# Substitutions in a minibinder against a Thermoprotei NADH:ubiquinone oxidoreductase subunit

The target was the NADH:ubiquinone oxidoreductase 30kDa subunit domain-containing protein from Thermoprotei, possibly a single domain of it.

Target sequence: MREEEIVEELKKKLGGVLKEVKIQRARRVTIVVDREHYKEVLKALKDMGVDFLEAITGVDAGDHFEVIAHVGRDISVAVKALVPKDDPRVDSVVDIFRGAELYEREAWEMLGIIFEGNPRLRRAFLPEDWPEGVYPLRKDYRPEHPKPLR

The site combined an arginine-rich patch (R25, R27, R28, R73), a strand surface (E54, T57, V59, H70, S76), a helical face (L102, Y103, E106, M110) and loops running from F125 to R150. The binder was an 85-residue miniprotein.

Starting design: GRGLVIVNVKVDDDDDSFSEIISFATSLAKKALKEYPDDIILVRVKEDDEEDFFLYSNDKPDRPLVIYNEENIVKLFPDVREIDK

In silico complex, binder last:
């Protein structure tokens, strides 16, 4: 299934919820949705045969967070969910892609984005004495002293 | 503590999938981890007008953490080394 066919099929199934649909370049498609539609778009992509999870990452965009799921093999589709900072939650997609668990945990640890339904939102990268509620990839993070336990 | 090794690379090809970029970054990170096994490796891949950042450690040398706010990661490390490829 080529880039244009992916875009056309998504617009047919879900066109009312897609804020942006773009062929960025050969083998790269970008989809933008509000967070409420994130899981729905990923389900549709999987049903269309775009079913390999490449990565999930979080981004602090300044006035909001983004959660980006990259799916595909030959053609990569980036599904970008817009997540409000004052309620930083989005549905987990571990029930669609089992490999999502670790990516979502890492995004939570670094940015504090909650993935509802992920069974293991716990630290994997930061030191044991890292303070609760401090997220190092947020733009407002000030690293004067990440607090060690001692 | 742990150091950070930044591996900078430019990719001229504009038809790579994201999986292909990850595989390329992973191969560079594994080479860097052989030289700096106790450090964190940040691979910066520049591709046209875009940059992707992939973070690796010897605990998980085959699966990066993909990030886009890399300046905050750099601030976590007292010792930073840059390598151009």
């Amino acid at each position: 299934m080529r880039e244009e066919e992916i875009v056309e099929e998504l617009k047919k199934k879900l066109g009312g919820v897609l804020k942006e649909v773009k062929i960025q370049r050969a083998r790269r498609v970008t989809i933008v949705v509000d967070r409420e539609h994130y899981k729905e778009v990923l389900k549709a992509l999987k049903d269309m045969g775009v079913d390999f999870l490449e990565a999930i990452t979080g981004v602090d965009a300044g006035d909001h967070f983004e959660v980006i799921a990259h799916v595909g093999r030959d053609i990569s589709v980036a599904v970008k969910a817009l997540v409000p900072k004052d309620d930083p939650r989005v549905d987990s997609v571990v029930d669609i892609f089992r490999g999502a668990e670790l990516y979502e945990r890492e995004a939570w640890e670094m940015l504090g984005i909650i993935f509802e339904g992920n069974p293991r939102l716990r630290r994997a990268f930061l030191p044991e004495d890292w303070p609760e509620g401090v997220y190092p990839l947020r733009k407002d993070y000030r690293p004067e002293h990440p607090k060690p336990l001692r | 503590g742990r150091g950070l090794v930044i591996v900078n690379v430019k990719v001229d090809d504009d038809d790579d999938s994201f999986s292909e970029i990850i595989s390329f970054a992973t191969s560079l990170a594994k080479k860097a981890l052989k030289e700096y096994p106790d450090d964190i490796i940040l691979v910066r891949v520049k591709e046209d007008d875009e940059e992707d950042f992939f973070l690796y450690s010897n605990d998980k040398p085959d699966r990066p953490l993909v990030i886009y706010n890399e300046e905050n990661i750099v601030k976590l490390f007292p010792d930073v080394r840059e390598i151009d490829k």

All structures and substitution effects described here were predicted computationally, not measured.

## 1. D16S/S19V

Binder D16, in a loop, made backbone hydrogen bonds to target R25 and R28, while S19, in the first helix, packed against and hydrogen-bonded to target E54. The predicted effect of D16S/S19V was negative, and the starting design remained the running best.

S16 kept only the bond to R25. V19 lay against target F52, E54 and R73 but made no hydrogen bonds. Replacing a hydroxyl with a nonpolar group beside a carboxylate may have been costly, although neither substitution was tested alone.

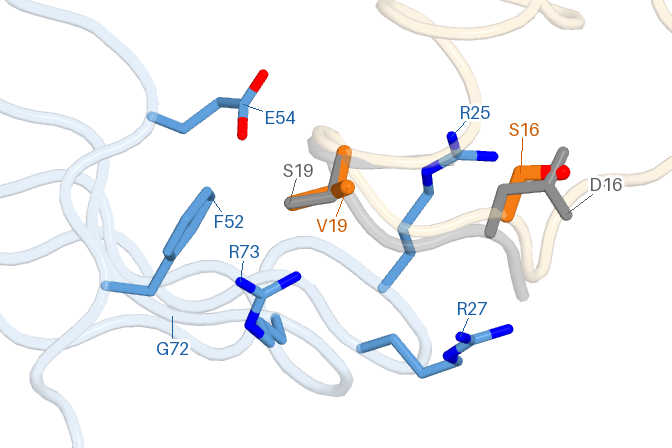
D16S and S19V are shown near target R25, R27, F52, E54 and R73, with old side chains in gray, new ones in orange and target residues in blue. The close-ups each come from a single predicted structure, whose polar contacts are dashed; the description keeps to bonds found in a majority of the models.

## 2. E20H/N69P

Binder E20, in the first helix, formed a salt bridge with target R27. Binder N69, in a loop, hydrogen-bonded to the backbone of target D60 and rested on L137. Together, E20H/N69P had a negative predicted effect and were discarded.

H20 only grazed target D74, and P69 had no consistent partner. Histidine lacks the negative charge to pair with arginine, and proline cannot donate a hydrogen bond, so either loss could have mattered.

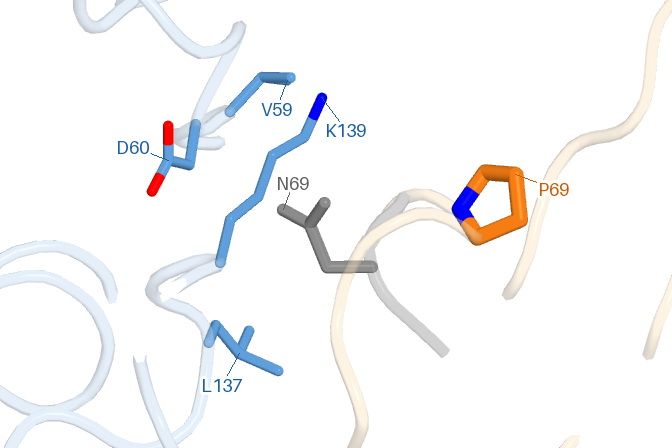
N69P is shown with target V59, D60, L137 and K139.

## 3. R63W/Y68D

Two binder loop residues were changed: R63, which lay on target L102 and Y103 and paired with E106, and Y68, which covered target T57 and V59. The predicted effect was strongly negative.

W63 still touched L102 and Y103 but could not form the salt bridge, and D68 reached only V59. The loss of a charge pair and the placement of a carboxylate against valine were both plausible causes.

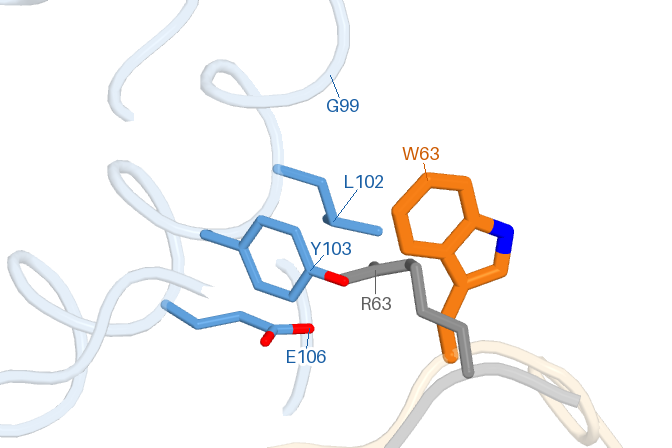
R63W is shown with target L102, Y103 and E106.

## 4. D16S/E20D

This round altered binder D16, whose backbone bonded to target R25 and R28, and binder E20, the partner of target R27. The pair had a large positive predicted effect, and D16S/E20D became the running best.

S16 hydrogen-bonded to R28 through both backbone and side chain. D20 preserved the salt bridge with R27, and binder D15 formed one with the same arginine, while binder D14 lost its bond to R25. The shorter acid and the serine may have seated this segment better among the arginines. Their contributions could not be separated, but the result pointed to S19V as the likelier liability in round 1.

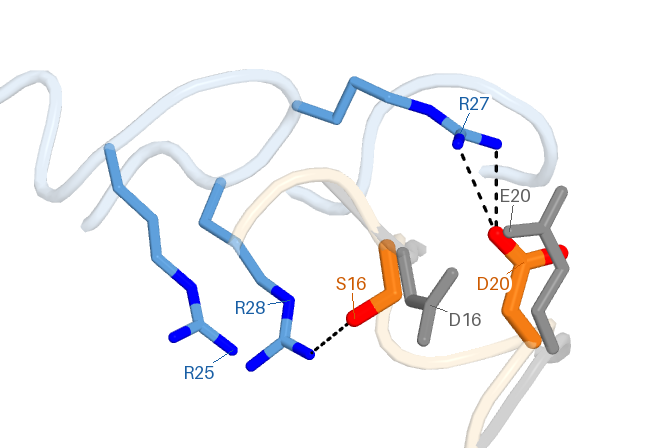
D16S and E20D are shown with target R25, R27 and R28.

## 5. S17D

Binder S17, just before the first helix, hydrogen-bonded to the backbone of target R73. For S17D, the predicted effect was strongly negative.

The complex could not be modelled with confidence, so no new contacts were assigned. Despite the nearby arginines, an acid was a poor replacement, perhaps because this spot required a small hydroxyl that could approach the target backbone.

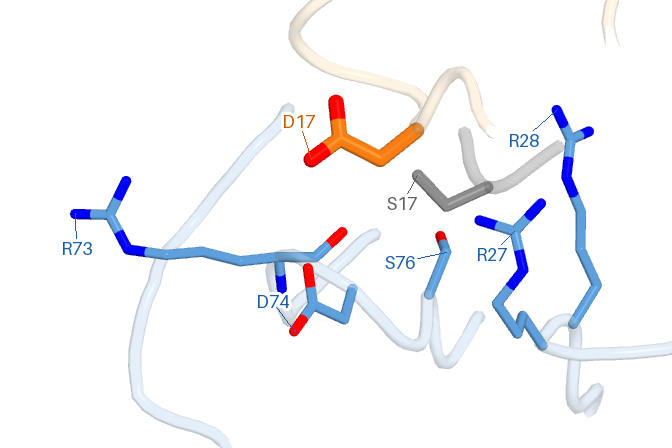
S17D is shown with target R27, R28, R73, D74 and S76.

## 6. Y68E/N72D

In the running best, binder Y68 touched target V59. Binder N72, in the second helix, hydrogen-bonded to the backbone of target P136 and R138 and lay against Y141. Y68E/N72D produced a large negative predicted effect.

The binder's pose shifted. E68 contacted target T57, V59 and I68, D72 traded the asparagine's contacts for a salt bridge with target K139, and binder S16 lost its bonds to R28. Aspartate cannot donate hydrogen bonds to backbone carbonyls as asparagine can, which may have contributed, as may the charge at position 68.

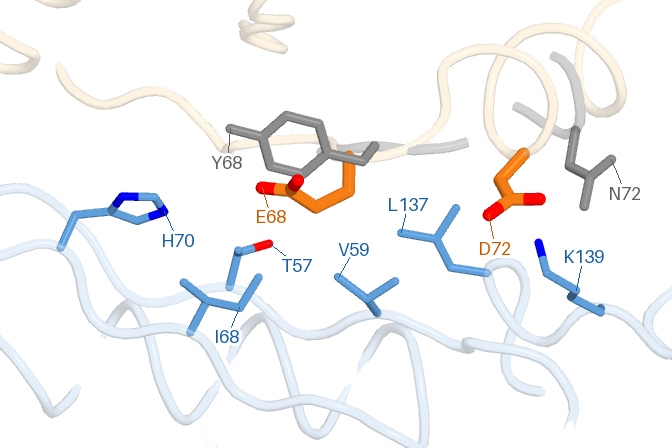
Y68E and N72D are shown with target T57, V59, I68, H70, L137 and K139, with the old binder superposed on the new pose.

## 7. F77L

Binder F77, in the loop after the second helix, rested on target L149. Replacing it with leucine had a strongly negative predicted effect.

L77 made no persistent contact with the target. Although also hydrophobic, leucine probably lacked the reach and broad face that let the ring engage the target's C-terminal loop.

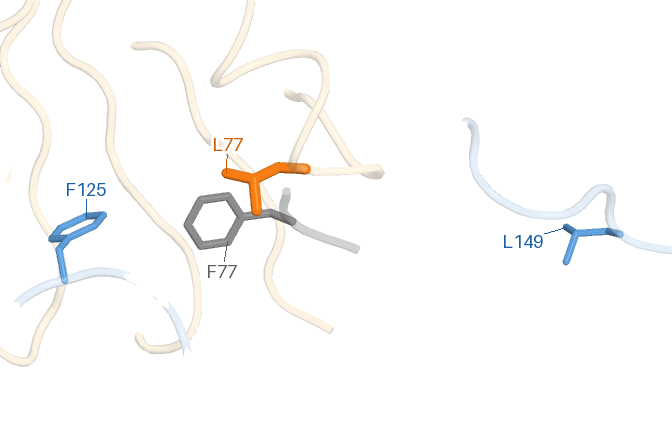
F77L is shown with target F125 and L149.

## 8. R63Y

R63Y replaced only the binder arginine that contacted target L102, Y103 and E106. The predicted effect was negative.

Y63 touched L102 alone. Like tryptophan in round 3, it gave up the salt bridge, suggesting that a flexible chain with a positive tip suited this partly nonpolar, partly acidic surface better than a ring.

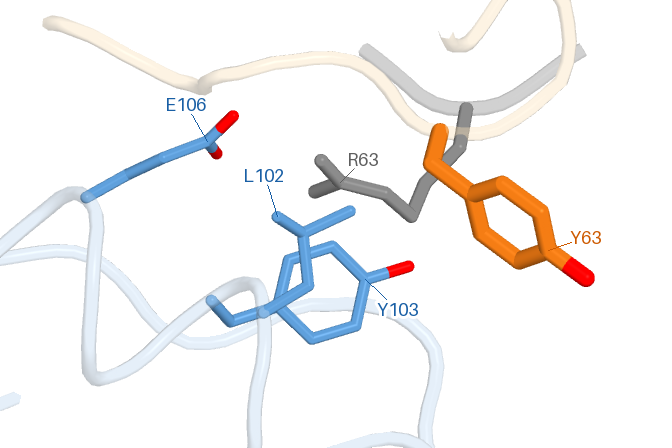
R63Y is shown with target L102, Y103 and E106.

## 9. L55M

Binder L55, on the third strand, made only marginal contact with target F125 in the running best. L55M gave a negative predicted effect and was not retained.

M55 did pack against F125, and binder Y68 gained contacts with target T57, I68 and H70, while binder S19 lost touch with target R73. These changes did not readily explain the outcome.

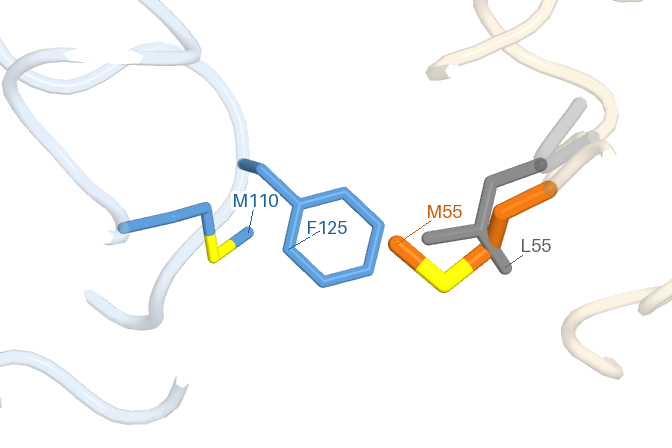
L55M is shown with target M110 and F125.

## 10. L65M

Binder L65, on the fourth strand, sat against target E106 and M110. The predicted effect of methionine here was positive, making D16S/E20D/L65M the running best.

M65 kept both contacts and extended to target F125, and binder Y68 regained contact with target T57. The longer, unbranched side chain probably filled the space between the target helix and F125 more completely.

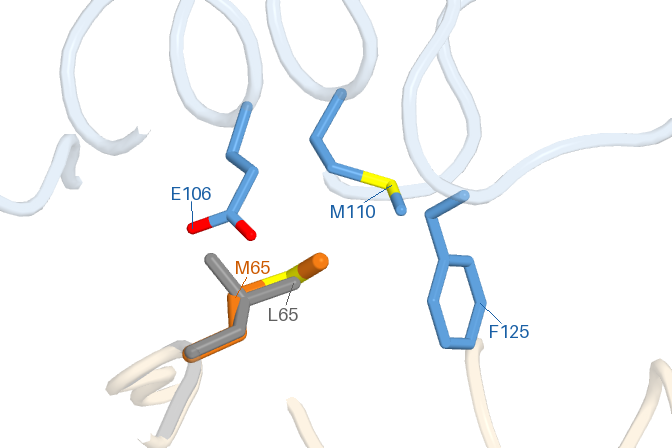
L65M is shown with target E106, M110 and F125.

## 11. I67E

Binder I67, further along the same strand, packed against target L137. With I67E, the predicted effect was large and negative.

E67 only brushed target G58 and L137, and binder M65 lost F125. The substitution likely removed hydrophobic packing while placing a charge where it had no partner.

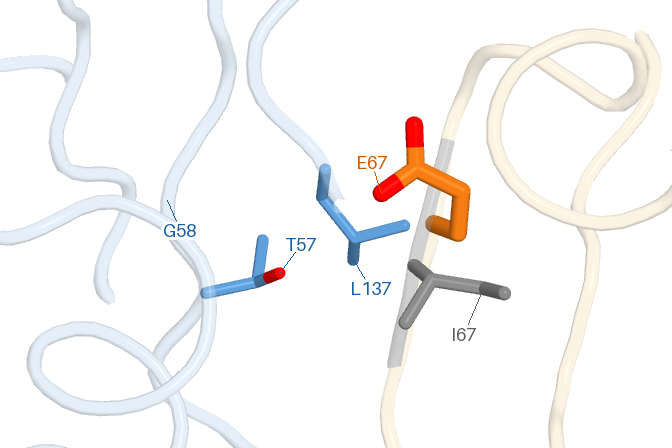
I67E is shown with target T57, G58 and L137.

## 12. L76A

Binder L76, in the second helix, lay against target W130. Shortening it to alanine had a negative predicted effect.

A76 lost W130 and merely skimmed target P143, and the neighbouring binder F77 came away from target L149. Leucine's bulk apparently helped hold this end of the binder against the target loops.

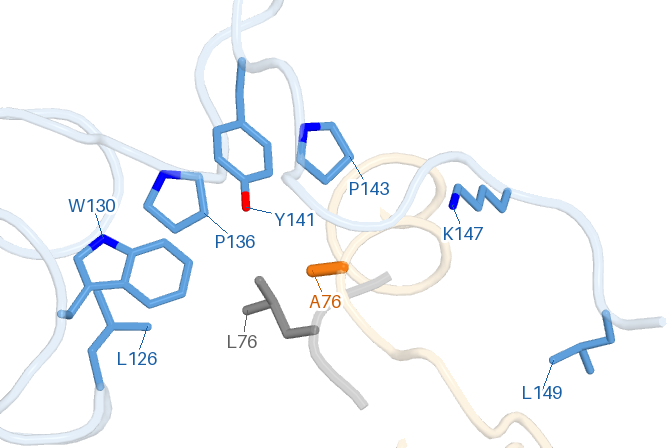
L76A is shown with target W130, Y141, P143 and L149.

## 13. S17Q/I40M

Binder S17 now hydrogen-bonded to target R28 as well as the backbone of R73, and binder I40, on the second strand, touched target F125. The combined predicted effect of S17Q/I40M was strongly negative.

No reliable binding arrangement emerged. The resemblance to round 5 made the loss of serine a plausible cause, but the role of I40M remained unresolved.

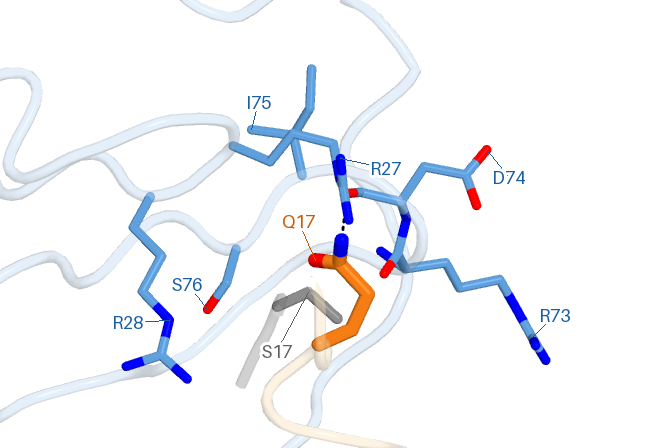
S17Q is shown with target R27, R28, R73, D74 and S76.

## 14. R2D

Binder R2, in the N-terminal loop, shared a backbone-to-backbone hydrogen bond with target L149 and lay along L149 and R150. R2D was essentially neutral in its predicted effect, and the running best was unchanged.

D2 lost those contacts and only grazed target P148. This contact between chain ends therefore appeared to contribute little.

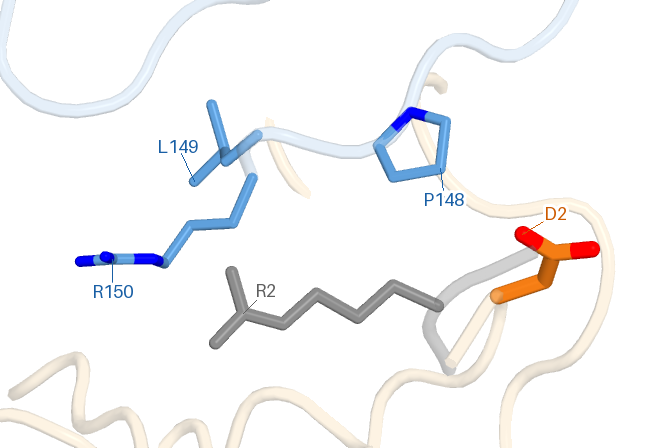
R2D is shown with target P148, L149 and R150.

## 15. M65Y

Binder M65 bridged target E106, M110 and F125. Tyrosine at this position had a large negative predicted effect.

Y65 hydrogen-bonded to target T57 and packed against E106 and A107, but lost M110 and F125. Nearby, binder V66 no longer packed on T57. Taken with round 10, this suggested that the pocket accommodated a flexible aliphatic chain better than a rigid ring with a polar tip.

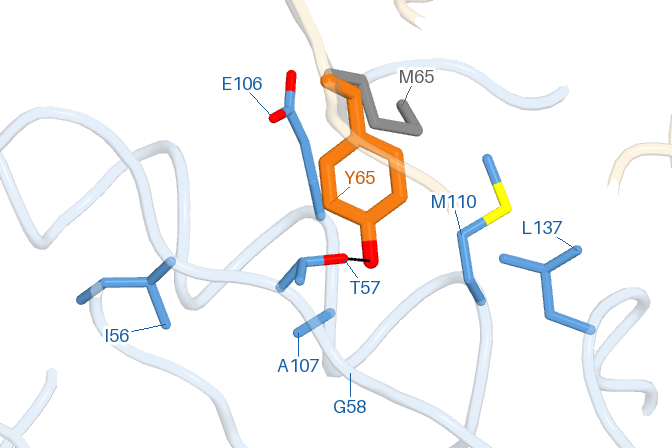
M65Y is shown with target T57, E106, A107 and M110.

## 16. S17L/I73T

This round changed binder S17, bonded to target R28 and R73, and binder I73, which rested on target L137 from the second helix. The predicted effect was strongly negative.

L17 lay against target R27 and I75 without the serine's hydrogen bonds, and binder D20 lost its salt bridge. T73 scarcely reached L137, and binder I67 also lost that contact. Both ends of the interface were disturbed, so neither substitution could be held solely responsible.

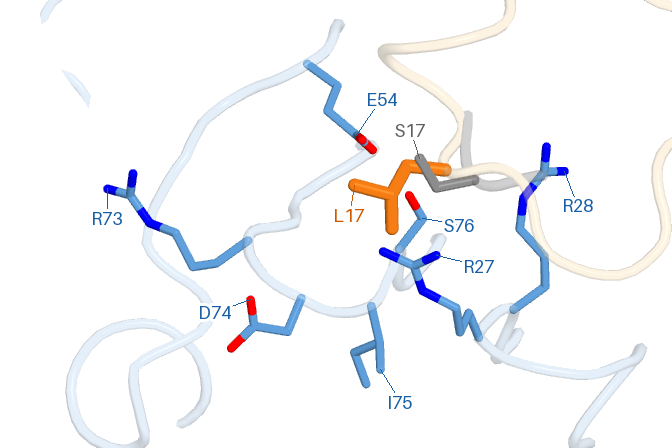
S17L is shown with target R27, R28, R73, I75 and S76.

## Final design and target preferences

The best design overall carried D16S/E20D/L65M. Its interface was predicted with confidence, and the predicted effect relative to the start was large and positive.

Final design: GRGLVIVNVKVDDDDSSFSDIISFATSLAKKALKEYPDDIILVRVKEDDEEDFFLYSNDKPDRPMVIYNEENIVKLFPDVREIDK

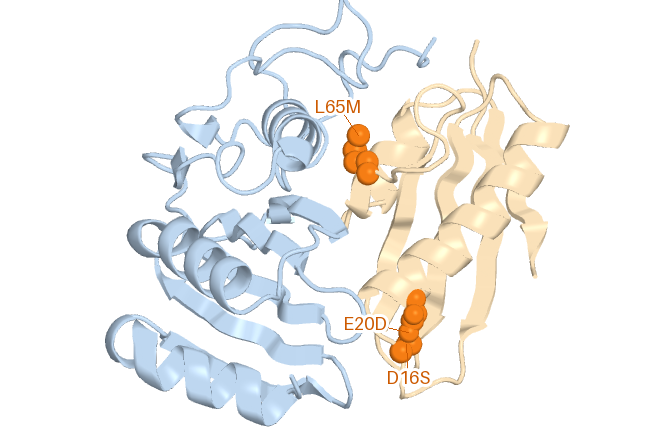
The final complex is shown with the target in pale blue, the binder in pale orange and the side chains that differ from the start as orange spheres.

At the arginine-rich patch, the predictions favored small polar binder residues: serine at 17 for the backbone of target R73, serine at 19 for target E54 and, as a pair, serine at 16 and aspartate at 20 for target R28 and R27. Binder F18 and E47 also contacted this region but were never varied.

Across the nonpolar surface, the predictions favored binder methionine at 65 against target M110 and F125, isoleucine at 67 against L137, leucine at 76 against W130 and phenylalanine at 77 against L149. Arginine was preferred to rings at binder position 63, beside target L102 and Y103, although its salt bridge to E106 was absent from the final model. Support for binder Y68, N69, N72 and I73 came only from paired substitutions, while position 2 tolerated a charge reversal.

The predictions argued against replacing binder S17, putting an acid at 67 and probably 68, shrinking 76 or 77, and introducing tyrosine at 65 or methionine at 55. New contacts alone were a poor guide: both retained steps preserved the key pairings of the changed positions, with target R27, R28, E106 and M110, and built on them.